The target is trans-2,3-dihydro-3-hydroxyanthranilate isomerase from Actinomycetota.

Target sequence (residues written without a prefix): MRVDIAWWDLDGTSATIDALRTHLRDGAAGPWAEVPGLRLKFWMADRDRNRWGAVMLWENDRPAELPPNLAAGLIGHPPNHRMSFEIEATVEGRYSHPGLDGLGPALET

Starting antibody Fv (heavy chain H: and light chain L:, each numbered sequentially): VH: QVQLQESGPGLVKPSQTLSLTCSFSGFSLSTEGMLVGWIRQPSGKGLEWLAHIFSDDSKAYNPSLKSRLTISKDTSKNQVSLKITSVTAADTAVYFCARSEEDLRAFESWGQGTLVTVSS VL: DIQMTQSTSSLSASVGDRVTITCRASQSLSIFLNWYQQKPGKAVKLLIYWASKLESGVPSRFSGSGSGTDYTLTISSLQQEDFATYFCQQGYSYPFTFGQGTKLEIK

Predicted complex (target, then binder):
């Protein structure tokens, strides 16, 4: 399993966290649900530091042919920061929450 | 400064394998998100994307040619190679390598191109 | 595959003219449309990426506009060095595809 992390410093751009959030609400997340081997993708923001980003959890290596990064188009440049790691271990937490797409363990609901 | 230069055989006989090398400087394929791609142009015709290879060694190929294409890299030598098997006259073109970035989906810097002619 | 159409294959203009070159996609690209300049014997040059972003080192007389399926490249005041062939390219979905080119000739 691998994890990819990518994020922007939004300072100096015309992009805002509120606009990026609206873009997600309007369906920008949908194409990622069809990507082979993607276990989880979540988008993240830091309003105090004016940052936007995403994390992708891959069952194996990432496929080469991905959906376009629509946030890059709105922000006007590729992510400032990229990191990729092999995942050494995982543990599932005890919380199961409605609307978390069945990520909670069956033993904990 | 980013520079790319293609090298190839110039002339290849039909049914043989065409081997191309892109040598580059001013960037590294060890940088996350970097990629090098190959584009070709038959004489008097449009550009055709062939393949690209990412810094993580993942590869994308044009499906119309995928069975004949192999892309590879040598990061320590700043080189990317493309092989095209079973060539025909239709593979006669100028071949370009170009640098891109994973989310850019455009080709920022190009080599000057190398002509490959497939003829008996 | 997304087909890219440049309806004009050749265009003539004079130095100082405003020139517009068009490109149409067979489906929406969002904004992932790029423009290139090609001169004989030279490396291809990226001019505009993501419909409207000017690549570093490209003169400000070049601009791009459009979204969805219809895109334009504009040269606001044509210079002698601008005679070339111009290609659009979509980066929305694989395989990446190019328009057939528009040759700009200077009168």
């Amino acid at each position: 399993m691998r994890v990819d992390i990518a994020w922007w410093d939004l300072d100096g751009t015309s992009a805002t966290i509120d606009a990026l959030r609206t873009h997600l609400r309007d369906g920008a997340a949908g194409p990622w649900a069809e990507v082979p081997g993607l276990r989880l993708k979540f988008w993240m923001a830091d309003r105090d530091r004016n940052r936007w980003g995403a994390v992708m959890l891959w069952e194996n290596d990432r496929p080469a042919e991905l959906p376009p990064n629509l946030a890059a188009g709105l922000i006007g440049h590729p992510p400032n920061h990229r990191m990729s790691f092999e995942i050494e271990a995982t543990v599932e937490g005890r919380y199961s929450h409605p609307g978390l797409d069945g990520l909670g363990p069956a033993l904990e609901t | 400064q980013v520079q790319l230069q293609e090298s190839g055989p110039g002339l290849v006989k039909p049914s043989q394998t065409l081997s191309l090398t892109c040598s580059f400087s001013g960037f590294s394929l060890s940088t996350e998100g970097m990629l090098v791609g190959w584009i070709r142009q038959p004489s008097g015709k449009g550009l055709e994307w062939l393949a690209h290879i990412f810094s993580d060694d993942s590869k994308a190929y044009n499906p119309s040619l995928k069975s004949r294409l192999t892309i590879s890299k040598d990061t320590s030598k700043n080189q990317v190679s493309l092989k095209i098997t079973s060539v025909t006259a239709a593979d006669t073109a100028v071949y370009f390598c170009a640098r891109s970035e994973e989310d850019l989906r455009a080709f920022e810097s190009w080599g000057q191109g190398t002509l490959v002619t497939v003829s008996s | 595959d997304i087909q890219m159409t440049q309806s004009t294959s050749s265009l003539s203009a004079s130095v100082g003219d405003r020139v517009t070159i068009t490109c149409r996609a067979s489906q929406s690209l969002s904004i992932f449309l790029n423009w290139y300049q090609q001169k004989p014997g030279k490396a291809v040059k990226l001019l505009i990426y993501w419909a409207s972003k000017l690549e570093s080192g490209v003169p400000s007389r070049f601009s791009g506009s459009g979204s969805g399926t219809d895109y334009t490249l504009t040269i606001s005041s044509l210079q002698q060095e601008d005679f070339a062939t111009y290609f659009c390219q979509q980066g929305y979905s694989y395989p990446f595809t190019f328009g057939q080119g528009t040759k700009l000739e200077i009168k």

All structures and binding outcomes here are computational predictions, and none has been measured.

## Step 1: H:S58A

H:S58A is predicted to be helpful and is carried forward. This CDR-H2 position lies against target A64 as either serine or alanine, and with alanine in place, nearby H:F54 also reaches target R62. The change removes a hydroxyl while keeping the side chain small. A plausible reading is that the methyl group of A64 is better matched by a nonpolar neighbour, since a hydroxyl gives up water at an interface and needs a polar partner in return.

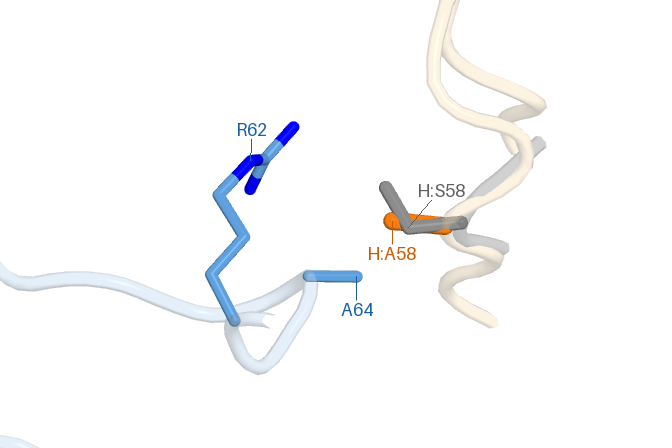
H:S58A beside target R62 and A64, with the old side chain in gray, the new one in orange and target residues in blue. In every panel, a dashed line is a polar contact in that particular model; the text goes by what most predictions agree on, which may be fewer bonds.

## Step 2: H:R105G

H:R105G is predicted to be harmless but brings no gain, so the parent stays. In CDR-H3, the arginine hydrogen bonds to the backbone of target L66 and P67 and rests on P68. Glycine keeps none of this, and L:F32 also loses touch with P68.

Other parts of the loop engage instead: H:E102 adds packing and a backbone hydrogen bond to target R82, and H:L104 meets target P78. These gains may offset the losses, which would explain why such a well-connected arginine is dispensable.

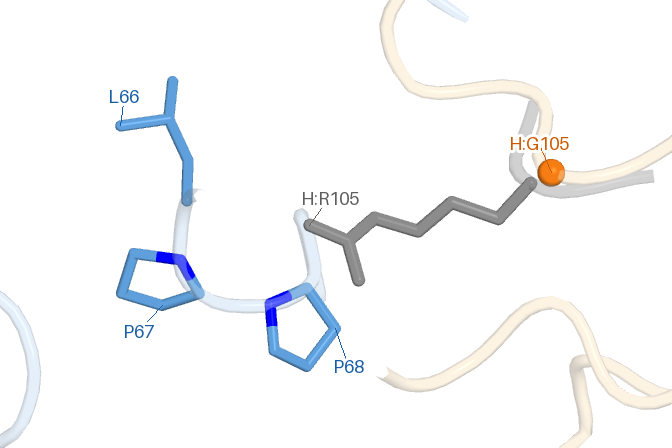
H:R105G with target L66, P67 and P68.

## Step 3: H:D103R+H:R105N

H:D103R+H:R105N gives a far poorer predicted binder and is dropped. In the parent, H:D103 forms a salt bridge with target R82, hydrogen bonds to N69 and sits against N69 and P79, while H:R105 holds the backbone of L66 and P67. The variant cannot be placed reliably on the target, so its contacts are unknown.

The charge reversal is the likelier cause, because it puts a positive side chain where an acid paired with R82, and H:105 has already tolerated glycine. Asparagine is not tested alone, however, and may contribute.

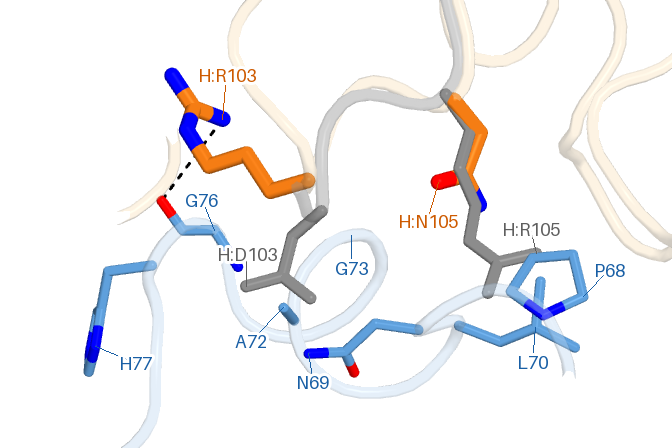
H:D103R+H:R105N, with the parent overlaid on the new pose near target P68, N69, L70, A72, G73, G76 and H77.

## Step 4: H:E32W+H:F54Q+L:F32I

The combination H:E32W+H:F54Q+L:F32I underperforms in silico by a wide margin, and the parent is kept. In CDR-H1, tryptophan retains the glutamate's contact with target R82 and extends to D4 and A6. Glutamine at H:54 trades the ring's packing against R62 and A64 for a hydrogen bond to R62. In CDR-L1, isoleucine still meets P68 and L70.

Elsewhere, H:E102 loses its salt bridges to R62 and R82, and L:W50 leaves P78, although H:L104 picks up P78 and L:Y49 bonds to the G76 backbone. A bulky tryptophan beside R82 or the loss of aromatic surface at the other positions could be responsible, but their effects cannot be separated.

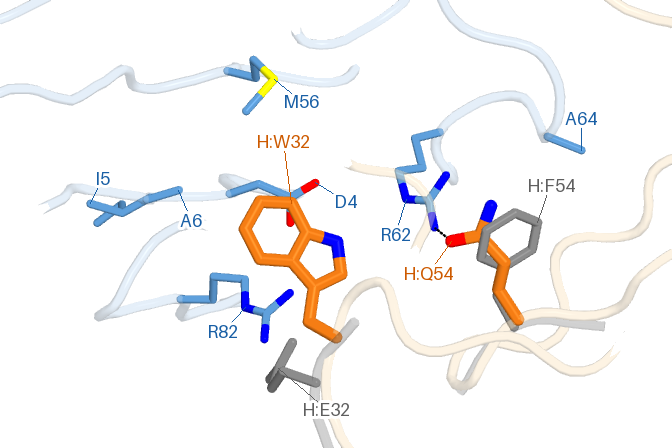
H:E32W+H:F54Q among target D4, I5, A6, M56, R62, A64 and R82.

## Step 5: H:E32L+L:S30F+L:I31V

With H:E32L+L:S30F+L:I31V, the design outperforms the parent in silico and replaces it. Where glutamate at H:32 touched only R82, leucine lies along the target strand at R82, M83 and S84. In CDR-L1, serine at L:30 only grazed L70, whereas phenylalanine covers target H23 and the helical residues L70, G73 and L74. Valine at L:31 keeps the isoleucine's contact with G73.

Both the leucine and the phenylalanine broaden the nonpolar contact, and the helix's leucines are natural partners for an aromatic ring. That probably underlies the gain, though no single change can take the credit.

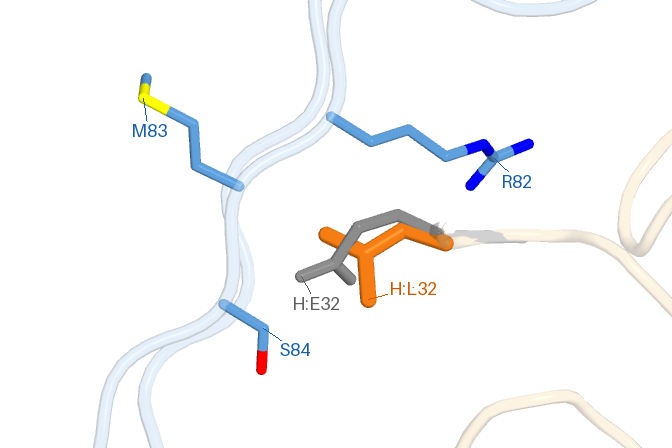
H:E32L alongside target R82, M83 and S84.

## Step 6: H:L32P+L:F30S

H:L32P+L:F30S is predicted to be harmful and is not retained. Proline at H:32 touches target R82 but gives up M83 and S84, and serine at L:30 reduces the ring's broad contact to a brush with L70. L:V31 also loses G73, while L:Y49 gains a hydrogen bond to the G76 backbone.

Both patches that grew in step 5 shrink here, which supports the idea that they matter together. Proline may also constrain the CDR-H1 backbone unfavorably.

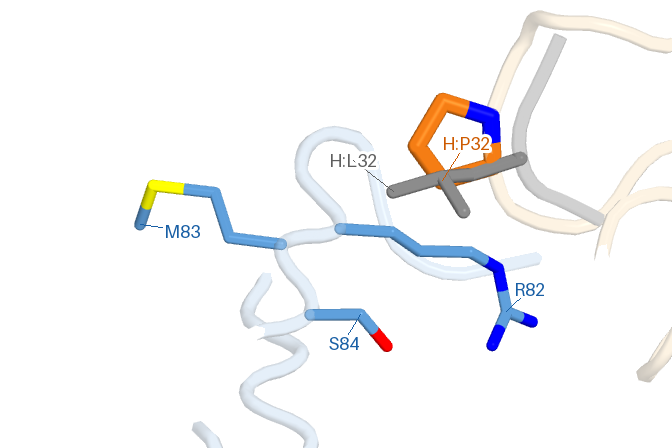
H:L32P alongside target R82, M83 and S84.

## Step 7: L:K53N+L:F96L

L:K53N+L:F96L yields a better predicted binder, which becomes the parent. The CDR-L2 lysine lay against target G76, and the shorter asparagine hardly reaches it. In CDR-L3, L:96 has no consistent target contact with either side chain.

The direct contacts do not explain the gain, so the effect may be indirect. Framework residue L:Y49 now hydrogen bonds to the G76 backbone, L:F32 reaches G73 and H:A60 meets E65, while H:F54 leaves R62 and H:R105 leaves P68. This suggests a small resettling of the Fv. The L:Y49 bond is no guarantee by itself, since it also appears in steps 4 and 6.

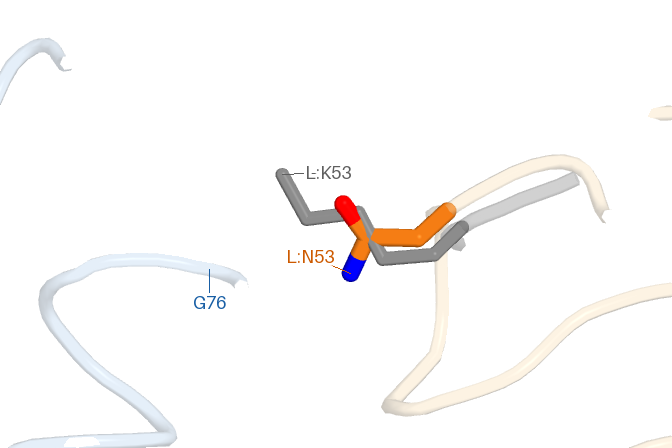
L:K53N next to target G76.

## Step 8: L:F32G

L:F32G underperforms in silico, so the phenylalanine stays. Its ring spans target P68, L70 and G73, where a loop runs into the helix, and glycine makes no lasting contact there. L:F30 also loses G73, and L:W50 loses P78.

As a lone change, this is direct evidence that the side chain at L:32 matters to the prediction. The ring probably both covers a nonpolar patch and steadies the neighbouring aromatics, and glycine's flexibility may add to the cost.

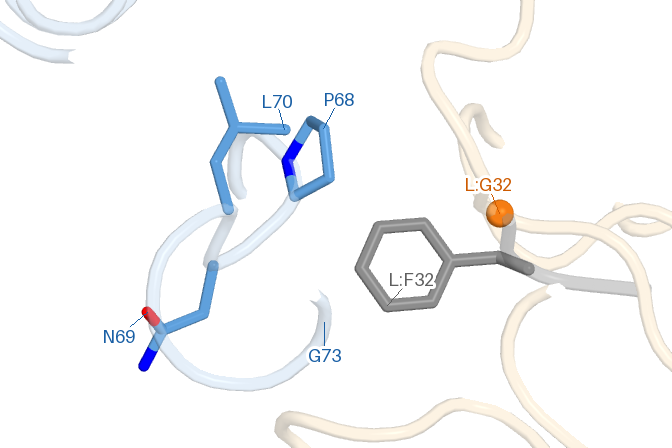
L:F32G with target P68, N69, L70 and G73.

## Step 9: H:E101D

H:E101D is neutral in silico and is not adopted. The shorter CDR-H3 acid keeps both the contact with target P78 and the salt bridge to R82, although neighbouring H:E102 loses its own bridge to R82. With H:D101 and H:D103 still paired to that arginine, its charge appears to be adequately met.

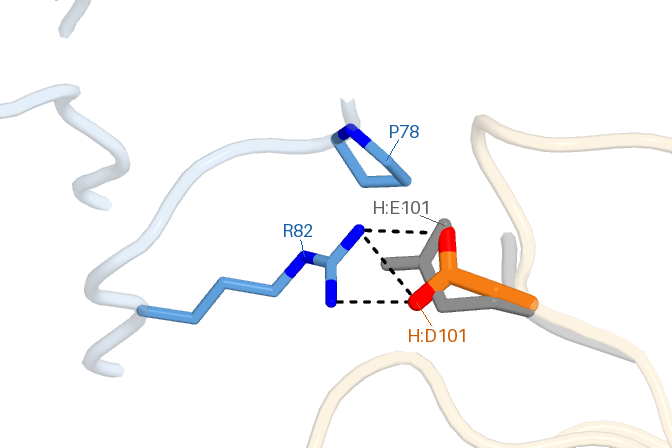
H:E101D with target P78 and R82.

## Step 10: H:E101D+H:E102L+L:F30S

Together, H:E101D+H:E102L+L:F30S are predicted to be harmless, with no advantage to displace the parent. Aspartate at H:101 again preserves the contacts with target P78 and R82. Leucine at H:102 gives up the salt bridges to R62 and R82 and only skims those residues and L66. Serine at L:30 leaves just a faint contact with L70, while H:L32 gains a backbone hydrogen bond to R82.

The contacts do not readily explain why so much can go at no net cost. Neither H:E102 nor L:F30 looks essential, although compensation among the changes is possible. This cautions against attributing steps 5 and 6 to L:30 alone.

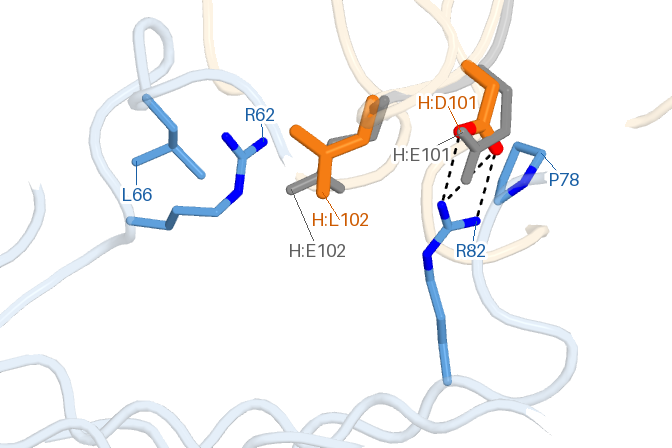
H:E101D+H:E102L with target R62, L66, P78 and R82.

## Step 11: H:A60G+L:F30L+L:Y94L

H:A60G+L:F30L+L:Y94L is predicted to be very harmful and is discarded. Glycine at H:60 loses target E65 and scarcely reaches A64. Leucine at L:30 retains only a trace of the ring's contact with the helix, at L70. In CDR-L3, leucine at L:94 still lies against E65 and adds a backbone hydrogen bond to it. Beyond these sites, H:E101 loses its salt bridge to R82 and L:V31 loses G73, while H:F54 regains R62.

Since step 10 tolerates losing the L:30 ring, suspicion falls on trimming H:A60 and L:Y94 together around E65, or on the disturbance at R82. Neither explanation is isolated.

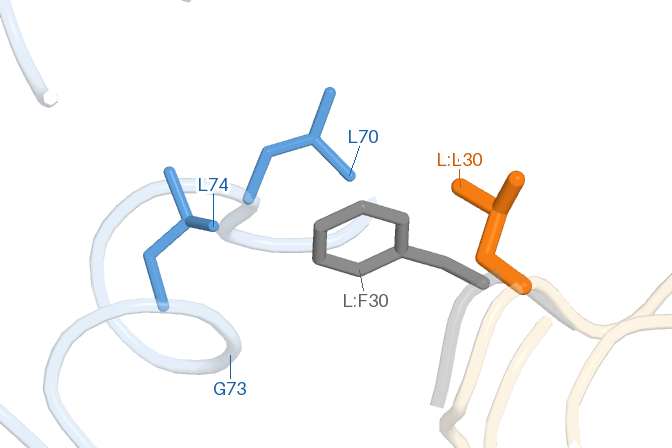
L:F30L facing target L70, G73 and L74.

## Step 12: H:K59L

Predicted binding is essentially unchanged by H:K59L, and the parent stands. Lysine and leucine alike make only glancing contact with target A64, and adjacent H:A60 loses its contact with E65. This CDR-H2 position seems too peripheral for its charge to matter much.

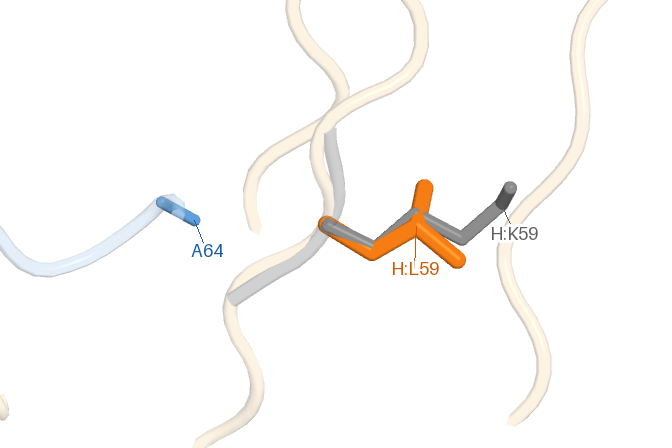
H:K59L near target A64.

## Step 13: H:L32W+L:Y94L

H:L32W+L:Y94L makes a poorer predicted binder and is set aside. Tryptophan keeps target R82 and S84, loses M83, and reaches D4 with both packing and a hydrogen bond. Leucine at L:94 again keeps E65 and adds a backbone hydrogen bond.

The surroundings shift too. H:E102 exchanges its R82 salt bridge for a backbone hydrogen bond, H:R105 releases P67 and H:A60 leaves E65, while H:F54 meets R62 and H:L104 meets P78. New hydrogen bonds evidently do not ensure a better prediction. Tryptophan at H:32 and leucine at L:94 each appear in an earlier unfavorable combination, so both are suspect, but neither is tested alone.

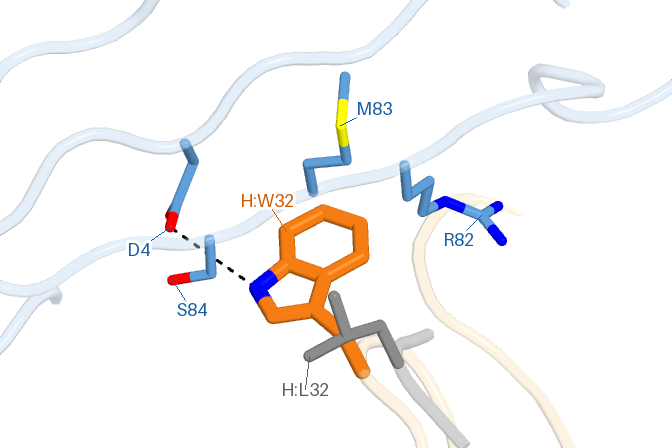
H:L32W with target D4, R82, M83 and S84.

## Step 14: L:W50T

L:W50T performs on a par with the parent in silico and is not carried forward. The CDR-L2 tryptophan covers target A72, G73, G76, H77 and P78, whereas threonine has no stable contact. H:E102 also loses its bridge to R82, H:D103 its contact with P79, and H:R105 its bond to P67.

Meanwhile, H:L104 takes up A72 and H77, and H:F54 regains R62. The CDR-H3 leucine may partly substitute for the missing ring, though the contacts do not fully account for the result. A large footprint need not make a residue indispensable.

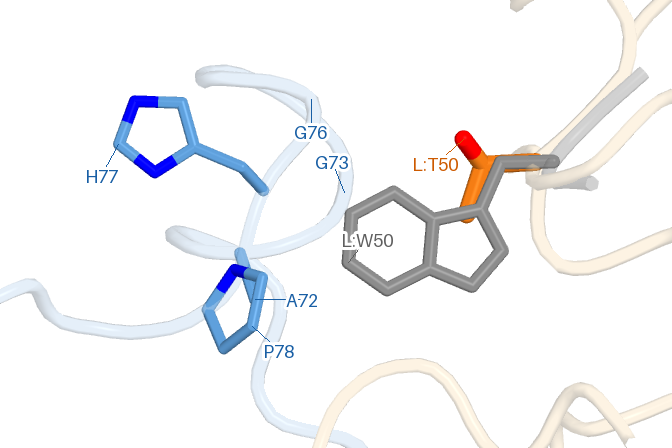
L:W50T with target A72, G73, G76, H77 and P78.

## Step 15: L:F30Y

L:F30Y is neither a better nor a poorer predicted binder, so the parent remains. Tyrosine keeps target L70 and G73 but loses L74, and L:V31 slips off G73. The added hydroxyl finds no hydrogen-bond partner on the target. Alongside step 10, this suggests a fairly permissive position.

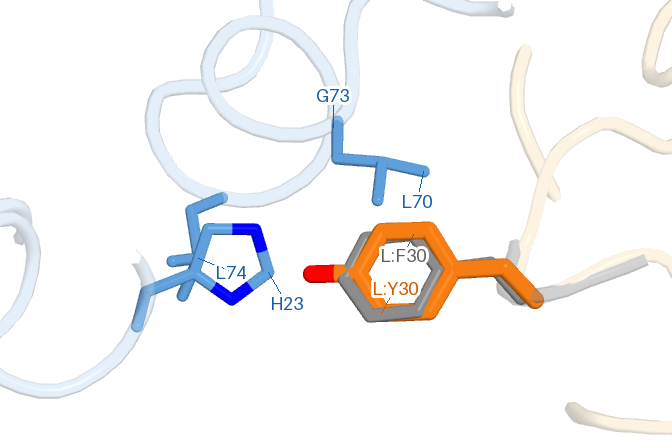
L:F30Y with target H23, L70, G73 and L74.

## The resulting design

The best design overall comes from step 7 and carries H:E32L+H:S58A+L:S30F+L:I31V+L:K53N+L:F96L. It is a far better predicted binder than the starting Fv, and its interface is modelled with confidence.

Final sequence: VH: QVQLQESGPGLVKPSQTLSLTCSFSGFSLSTLGMLVGWIRQPSGKGLEWLAHIFSDDAKAYNPSLKSRLTISKDTSKNQVSLKITSVTAADTAVYFCARSEEDLRAFESWGQGTLVTVSS VL: DIQMTQSTSSLSASVGDRVTITCRASQSLFVFLNWYQQKPGKAVKLLIYWASNLESGVPSRFSGSGSGTDYTLTISSLQQEDFATYFCQQGYSYPLTFGQGTKLEIK

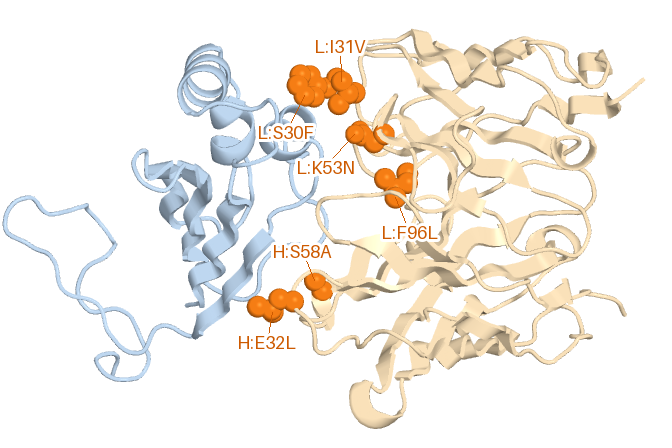
The whole final complex, with the target in pale blue, the binder in pale orange and side chains that differ from the start as orange spheres.

## What this target wants

The predictions favor an acidic CDR-H3 facing target R82. H:D103 is best retained, H:101 accepts either acid, and H:E102 appears more negotiable. H:D56 pairs with target R62 but is untested.

Around these charges, they favor nonpolar contact. The clearest single-change evidence supports phenylalanine at L:32, over target P68, L70 and G73, and a small alanine at H:58, against A64. Leucine at H:32 along the R82 to S84 strand, phenylalanine at L:30 and valine at L:31 are supported as a group, with tyrosine an equal option at L:30. L:N53 and L:L96 are supported as a pair, despite little direct contact. H:K59, H:R105 and L:W50 each tolerate the replacement tried alone.

The predictions argue against removing the L:32 side chain. On the less certain evidence of combined changes, they also disfavor a positive charge at H:103, tryptophan or proline at H:32, glutamine at H:54, and smaller residues at H:60 and L:94 together around target E65.